The target is a helix-turn-helix transcriptional regulator from Pseudomonadota, or possibly one domain of it. The site, approached here by a nanobody, spans helices, strands and loops and mixes aromatic side chains with prolines and arginines.

Target sequence: MRTRAPSAATVKLLAALLQQPQAYRYGYELMKTTGLESGTLYPILARLLERNFLQAEWRPAREEGRPPRHAYRLTNTGAAYAAEHAAPKSRARPTKQKTRPA

Starting nanobody: QVQLQESGGGLVQPGGSLRLSCAASGSVDLIDQIGWYRQPPGKQREWVATISRIGALKYADSVKGRFAISRDNAKNTVYLQMNDLKPEDTAVYYCNALIGEADSWGQGTQVTVSS

Computed backbone of the complex, before any changes:
């Protein structure tokens, strides 16, 4: 395999971003959504940016005179990676209509 | 809660340089970005420069090419290197930390550029 499978924390982040792949999200919002602490979240964001799976942008402030805010969004490549590694799996067999334990 | 302490202000001649420091303490892990603002005499506070948590930089047009923001993560300190200072740069300079929608401010440090 050319790349290692993403960590559980990375999967959580990718899944959160994939819920709204076209939206720019702030770091604090992603911490809230994923439950990841900043010491885990921001290194993952940095690595995904380095790999071109994320893009970051300075988004304009809503209020005049306030600075722009730095926000993150999946790239097309990142969305494909997220879909491969963090999307819900296909059902194995359609023999039941209810959620199975374990 | 985050506490911010600025330092490095002073009196300098036009064309001179100063380096401001902003030391952050407390819940620093929650900070999204740290920025510098300034309040010139008799005017409202205005934004100067910002560094994001991952190190991206943004500057107000009035300081581009003259000011540089940087960070030392080991010291939880953000710096503002101010070069080619002009009389219009005279102001109280404030450090600001953004956490979600809330701001924390330092006490300010005076920069005076006068011949």
């Amino acid at each position: 395999m050319r790349t290692r499978a993403p960590s559980a924390a990375t999967v959580k982040l990718l899944a959160a971003l994939l819920q709204q792949p076209q939206a720019y999200r702030y770091g604090y919002e992603l911490m809230k959504t994923t439950g990841l602490e900043s010491g885990t979240l921001y290194p993952i964001l940095a690595r995904l940016l380095e790999r071109n799976f994320l893009q970051a942008e300075w988004r304009p402030a809503r209020e005049e005179g306030r600075p722009p805010r730095h926000a993150y969004r999946l790239t097309n490549t990142g969305a494909a990676y997220a879909a491969e590694h963090a999307a819900p799996k296909s059902r194995a067999r359609p023999t039941k209509q209810k959620t199975r334990p374990a | 809660q985050v506490q911010l302490q600025e330092s490095g202000g002073g009196l300098v001649q036009p064309g001179g340089s100063l380096r401001l420091s902003c030391a952050a303490s407390g819940s620093v892990d929650l900070i999204d970005q740290i920025g510098w603002y300034r309040q010139p005499p008799g005017k409202q506070r205005e934004w100067v420069a910002t560094i994001s948590r991952i190190g991206a930089l943004k500057y107000a047009d009035s300081v581009k090419g003259r000011f540089a923001i940087s960070r030392d993560n080991a010291k939880n300190t953000v710096y503002l290197q101010m070069n080619d200072l002009k009389p219009e740069d005279t102001a109280v300079y404030y450090c600001n930390a953004l956490i979600g929608e809330a701001d924390s401010w330092g006490q300010g440090t005076q920069v005076t550029v006068s011949s």

Every structure and binding verdict here comes from computation, not experiment. Numbering is sequential along each chain rather than by an antibody scheme. Substitutions are always in the nanobody, and each step is compared with the working design, the best so far.

Step 1. What does R53K+K58I do? In CDR2, Arg53 hydrogen-bonds to target Ser38 and rests on Tyr42, while Lys58 lies against target Trp58 and Pro68.

Result: The pair is predicted to be advantageous and becomes the working design. Lys53 retains only target Tyr42, Ile58 only Trp58, and nanobody Ile54 leaves target Leu49. Lost contacts cannot explain the gain, but shedding positive charge near an arginine-bearing site may help.

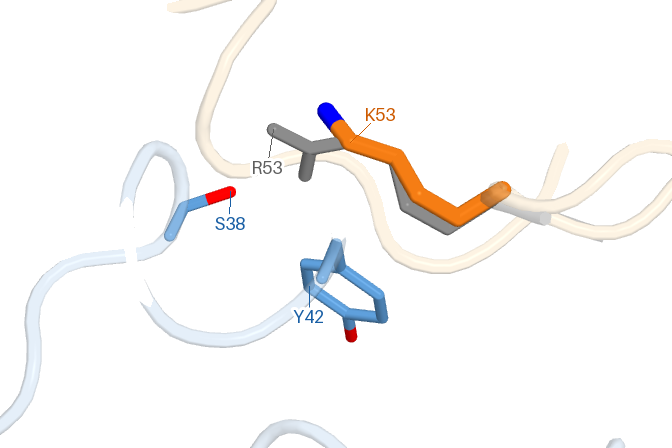
R53K beside target Ser38 and Tyr42, with the old side chain gray, the new one orange and target residues blue. Throughout, dashed lines are the polar contacts of just the one model drawn; the discussion ignores those that don't recur across predictions.

Step 2. How does L57T fare, where CDR2's Leu57 only grazes target Trp58?

Result: It is predicted to be tolerated, and the working design stands. Thr57 forms a backbone hydrogen bond to target Trp58, but the side chain probably contributes little.

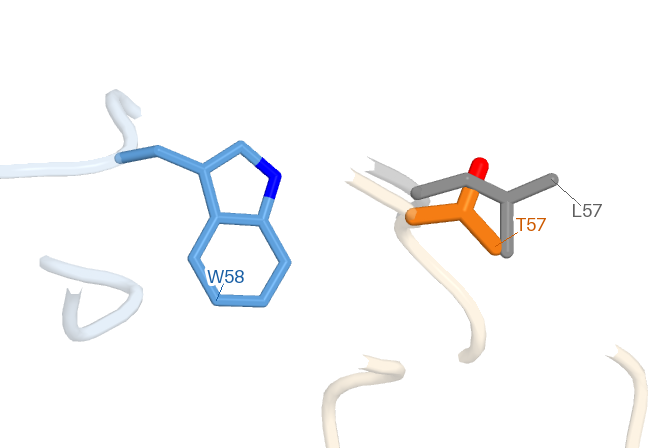
L57T beside target Trp58.

Step 3. What follows from D32Q+L57N? Asp32, in CDR1, hydrogen-bonds to target Tyr42, and Leu57 skims target Trp58.

Result: The prediction is that the pair is damaging. Gln32 rests on target Tyr28 without the Tyr42 bond, while Asn57 stays peripheral. Losing that bond, or the negative charge near target Arg69, may be the cost.

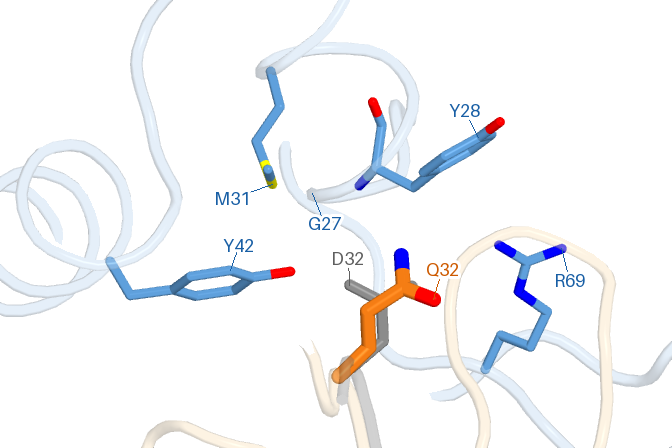
D32Q among target Gly27, Tyr28, Met31, Tyr42 and Arg69.

Step 4. What about I54K+G100L? CDR2's Ile54 nestles against target Tyr42, His70 and Tyr72, and the backbone of CDR3's Gly100 bonds to target Arg69.

Result: Together they are predicted to be severely damaging, and no reliable binding arrangement emerges. Burying lysine's charge in a largely hydrophobic patch is a plausible cause, though Leu100 may contribute.

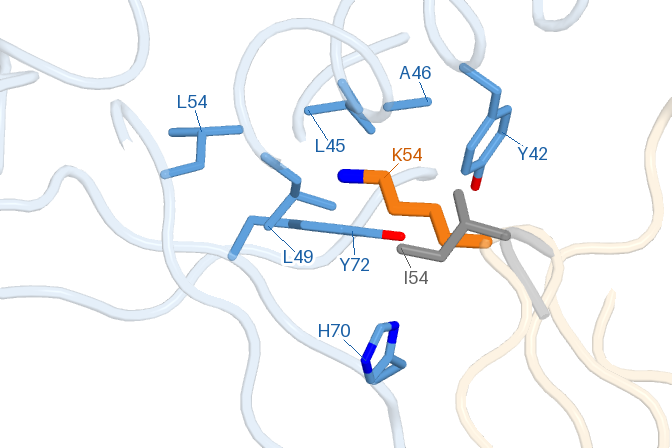
I54K, laid onto the earlier design's pose, near target Tyr42, Leu49, His70 and Tyr72.

Step 5. How does S52D compare? Ser52, in CDR2, touches target Trp58 and His70 and hydrogen-bonds to the latter.

Result: This substitution is predicted to be damaging. Asp52 keeps the hydrogen bond and Trp58 contact, but nanobody Gln33 and Ile54 lose their hold on target His70, even as Ile54 reaches Ala46. A larger, charged group probably unsettles this tight spot.

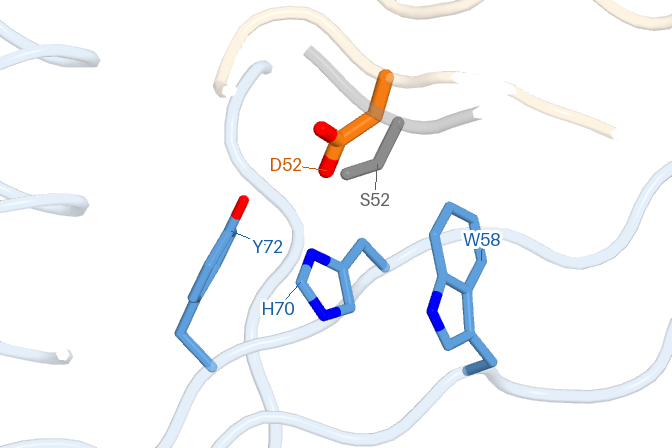
S52D beside target Trp58, His70 and Tyr72.

Step 6. What happens with T50I+S52G? CDR2's Thr50 leans on target Trp58, and Ser52 engages both Trp58 and His70.

Result: Predicted to be tolerated, the pair leaves the working design unchanged. Ile50 additionally reaches target Pro67, while Gly52 gives up His70 and hardly meets Trp58. Elsewhere, nanobody Lys53 gains a bond to target Ser38 and Gln33 loses one to His70. Gains and losses may cancel.

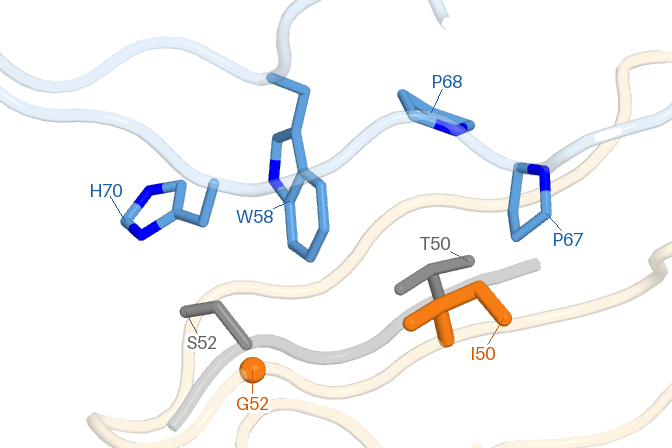
T50I+S52G beside target Trp58, Pro67, Pro68 and His70.

Step 7. Where does D32N+L57N lead, given Asp32's bond to target Tyr42 and Leu57's faint contact with target Trp58?

Result: The pair is predicted to be damaging. Asn32 trades target Tyr42 for Tyr28, Asn57 remains marginal, and nanobody Gly100 loses its bond to target Arg69. Asparagine has aspartate's shape, which points toward charge, although Asn57 is again present and cannot be cleared.

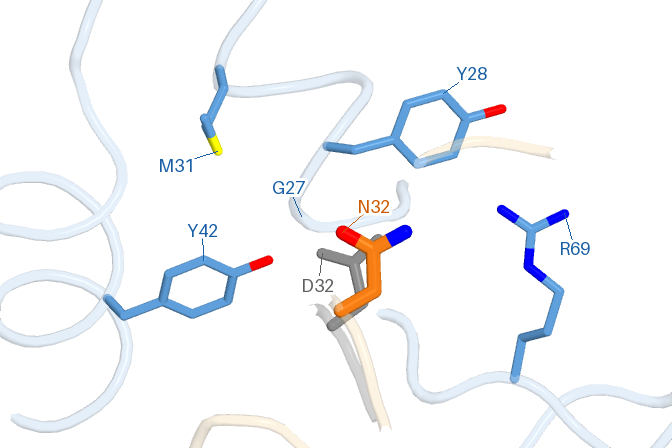
D32N among target Gly27, Tyr28, Met31, Tyr42 and Arg69.

Step 8. What comes of I58E+G100L? Ile58 sits on target Trp58, and Gly100 bonds through its backbone to target Arg69.

Result: A damaging effect is predicted. Glu58 still meets target Trp58, and Leu100 keeps the backbone bond while adding target Tyr28. The contacts do not explain the loss; glutamate may suit an aromatic face poorly, or the loop may need glycine's flexibility.

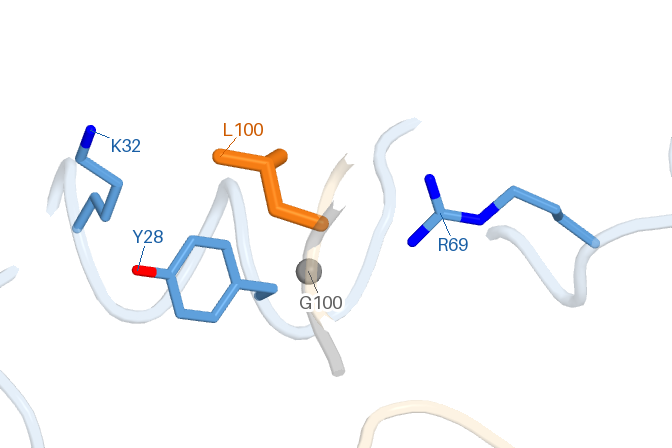
G100L beside target Tyr28, Lys32 and Arg69.

Step 9. How does Q33L+L98R perform? CDR1's Gln33 hydrogen-bonds to the target backbone at Pro68 and His70, and CDR3's Leu98 lies along target Arg69.

Result: The combination is predicted to be severely damaging. Leu33 touches target Trp58 and Arg69, but its side chain cannot hydrogen-bond. Arg98 brings positive charge close to target Arg66 and Arg69, and nanobody Gly100 loses its Arg69 bond. Lost bonds and repulsion probably both matter.

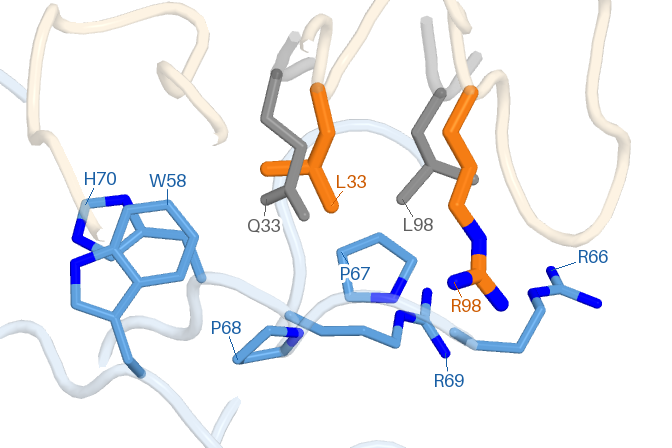
Q33L+L98R near target Trp58, Arg66, Pro68, Arg69 and His70.

Step 10. What does A56S do, where CDR2's Ala56 rests against target Trp58 and His70?

Result: Predicted to be advantageous, it joins the working design. Ser56 preserves both contacts and hydrogen-bonds to target His70, which nanobody Ser52 stops doing. Nanobody Asp32 also settles against target Tyr28. The new hydroxyl may be a better-placed partner for the histidine.

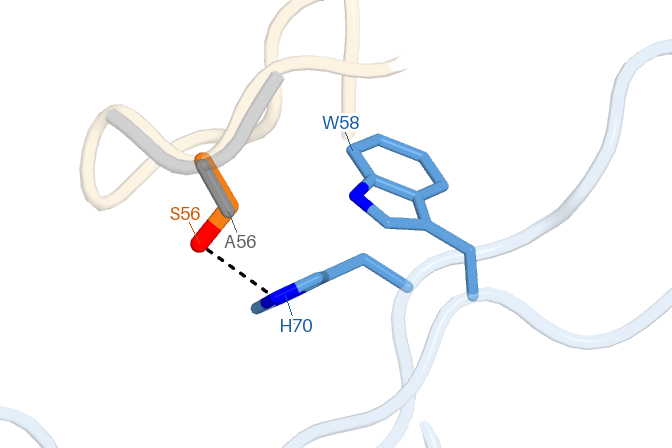
A56S beside target Trp58 and His70.

Step 11. What about D29T+I58Y? The backbone of CDR1's Asp29 bonds to target Ser38, and Ile58 now touches target Trp58 and Pro68.

Result: The pair is predicted to be strongly damaging. Thr29 and Tyr58 keep the same partners, so contacts offer no explanation. The lost negative charge or tyrosine's bulk could be responsible.

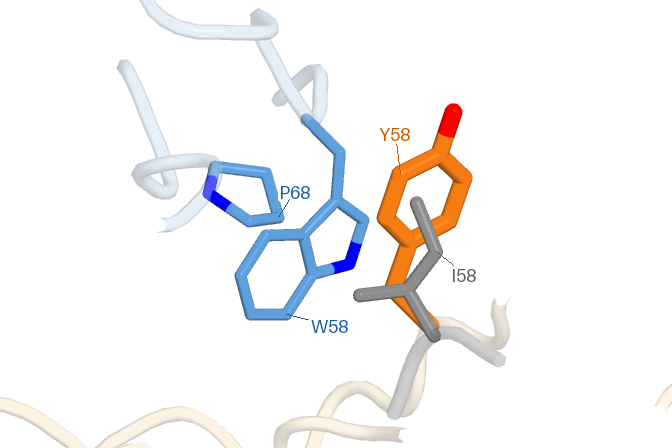
I58Y beside target Trp58 and Pro68.

Step 12. What follows from S52M+L57G? Ser52 fits against target Trp58 and His70, while Leu57 brushes Trp58.

Result: Severely damaging is the prediction, with no trustworthy model of the complex. Methionine may be too long for this space, and glycine may loosen CDR2.

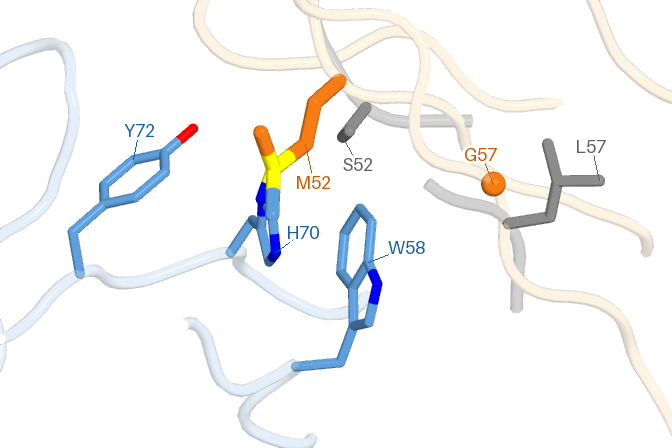
S52M+L57G near target Trp58, His70 and Tyr72.

Step 13. How does D32F+L57F fare? Asp32 now rests on target Tyr28 and hydrogen-bonds to its backbone and to Tyr42; Leu57 scarcely reaches target Trp58.

Result: These substitutions are predicted to be strongly damaging. Phe32 touches target Tyr28 without either bond, and Phe57 remains peripheral. Nanobody Ile58 leaves target Pro68, and Ile99 leaves Tyr28. An aromatic ring seems a poor replacement for the carboxylate.

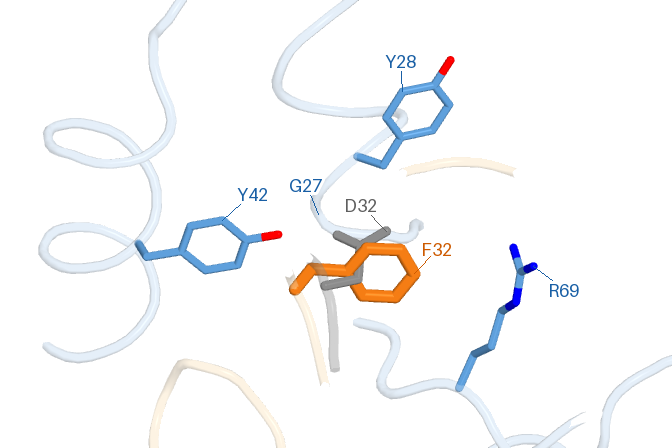
D32F among target Gly27, Tyr28, Tyr42 and Arg69.

Step 14. What happens with D29N+D32T? Asp29's backbone bonds to target Ser38, and Asp32 links target Tyr28 and Tyr42.

Result: The prediction is again strongly damaging. Asn29 keeps its bond, but Thr32 merely grazes target Tyr42. Nanobody Trp47, Ile99 and Gly100 lose target Pro67, Tyr28 and Arg69, respectively. Removing both negative charges from CDR1 may loosen the wider interface.

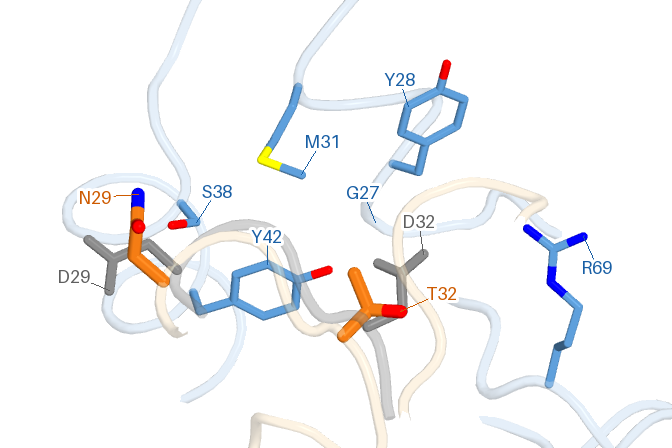
D29N+D32T among target Tyr28, Met31, Ser38, Tyr42 and Arg69.

Step 15. Where does D32Y+I58F lead? Asp32 bonds to target Tyr28 and Tyr42, and Ile58 covers target Trp58 and Pro68.

Result: The pair is predicted to be severely damaging, and the nanobody cannot be placed with confidence. The missing carboxylate or crowding by either ring may be to blame.

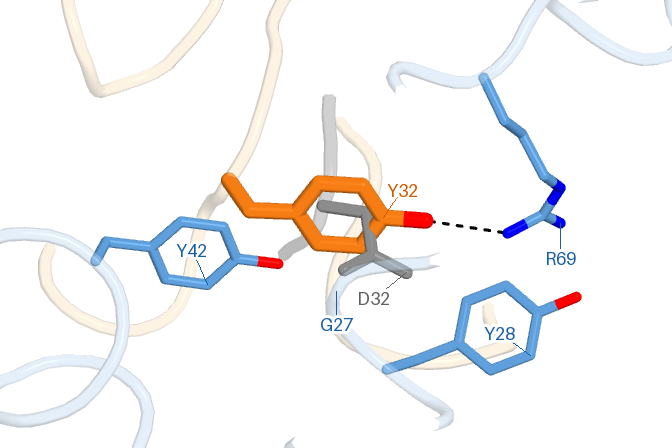
D32Y near target Gly27, Tyr28, Tyr42 and Arg69.

Step 16. What does T50V+S52A do? Thr50 touches target Trp58, and Ser52 touches Trp58 and His70.

Result: The pair is predicted to be advantageous and enters the working design. Val50 adds target Pro67, while Ala52 keeps both partners. Nanobody Trp47 reaches target Arg66, and Ile54 shifts from target Tyr42 and His70 toward Leu45 and Ala46. With nanobody Ser56 bonding to target His70, these hydroxyls are probably dispensable, and small nonpolar groups may fit better.

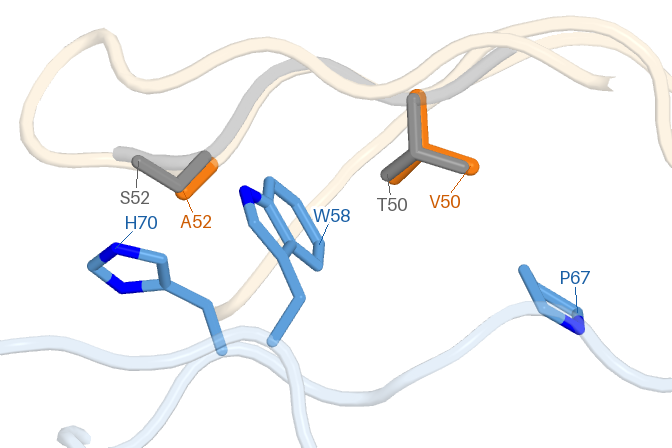
T50V+S52A beside target Trp58, Pro67 and His70.

The best design overall carries T50V+A56S+S52A+R53K+K58I and is predicted to be far better than the start, with a confidently modelled interface.

Final nanobody: QVQLQESGGGLVQPGGSLRLSCAASGSVDLIDQIGWYRQPPGKQREWVAVIAKIGSLIYADSVKGRFAISRDNAKNTVYLQMNDLKPEDTAVYYCNALIGEADSWGQGTQVTVSS

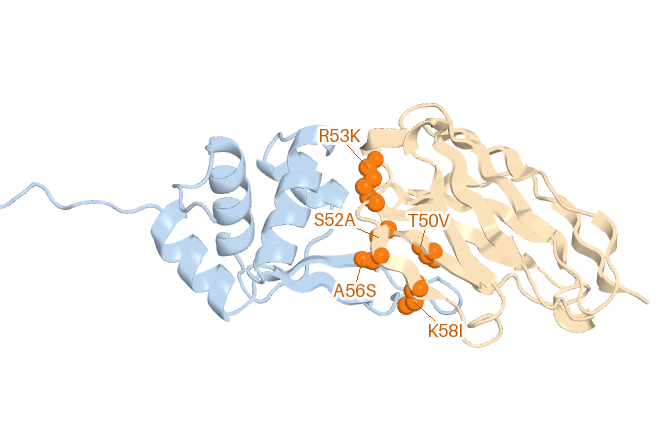
The final complex, with the target pale blue, the nanobody pale orange and side chains that differ from the start as orange spheres.

The predictions favor a compact, mostly nonpolar CDR2 surface against target Trp58, Pro67, Pro68 and His70: valine at nanobody position 50, alanine at 52, isoleucine at 58, and serine at 56 to bond with the histidine. Nanobody Ile54 supplies a hydrophobic side chain for target Leu45, Ala46 and Leu49, and Lys53 rests on Tyr42. Framework Tyr37 and Trp47 cover target Pro67, while position 57 appears to contribute mainly its backbone.

Around the target's arginines, the predictions favor negative charge and hydrogen bonding. In the final model, nanobody Asp32 and Glu101 form salt bridges with target Arg69, and Asp103 with Arg66. Nanobody Gln33 bonds to the target backbone, and Gly100 to Arg69.

The predictions disfavor replacing nanobody Asp29, Asp32, Gln33 or Gly100, and placing positive charge at 54 or 98, a larger side chain at 52, or glutamate or an aromatic ring at 58. Apart from S52D, these warnings come from paired substitutions, so the blame for each remains an inference.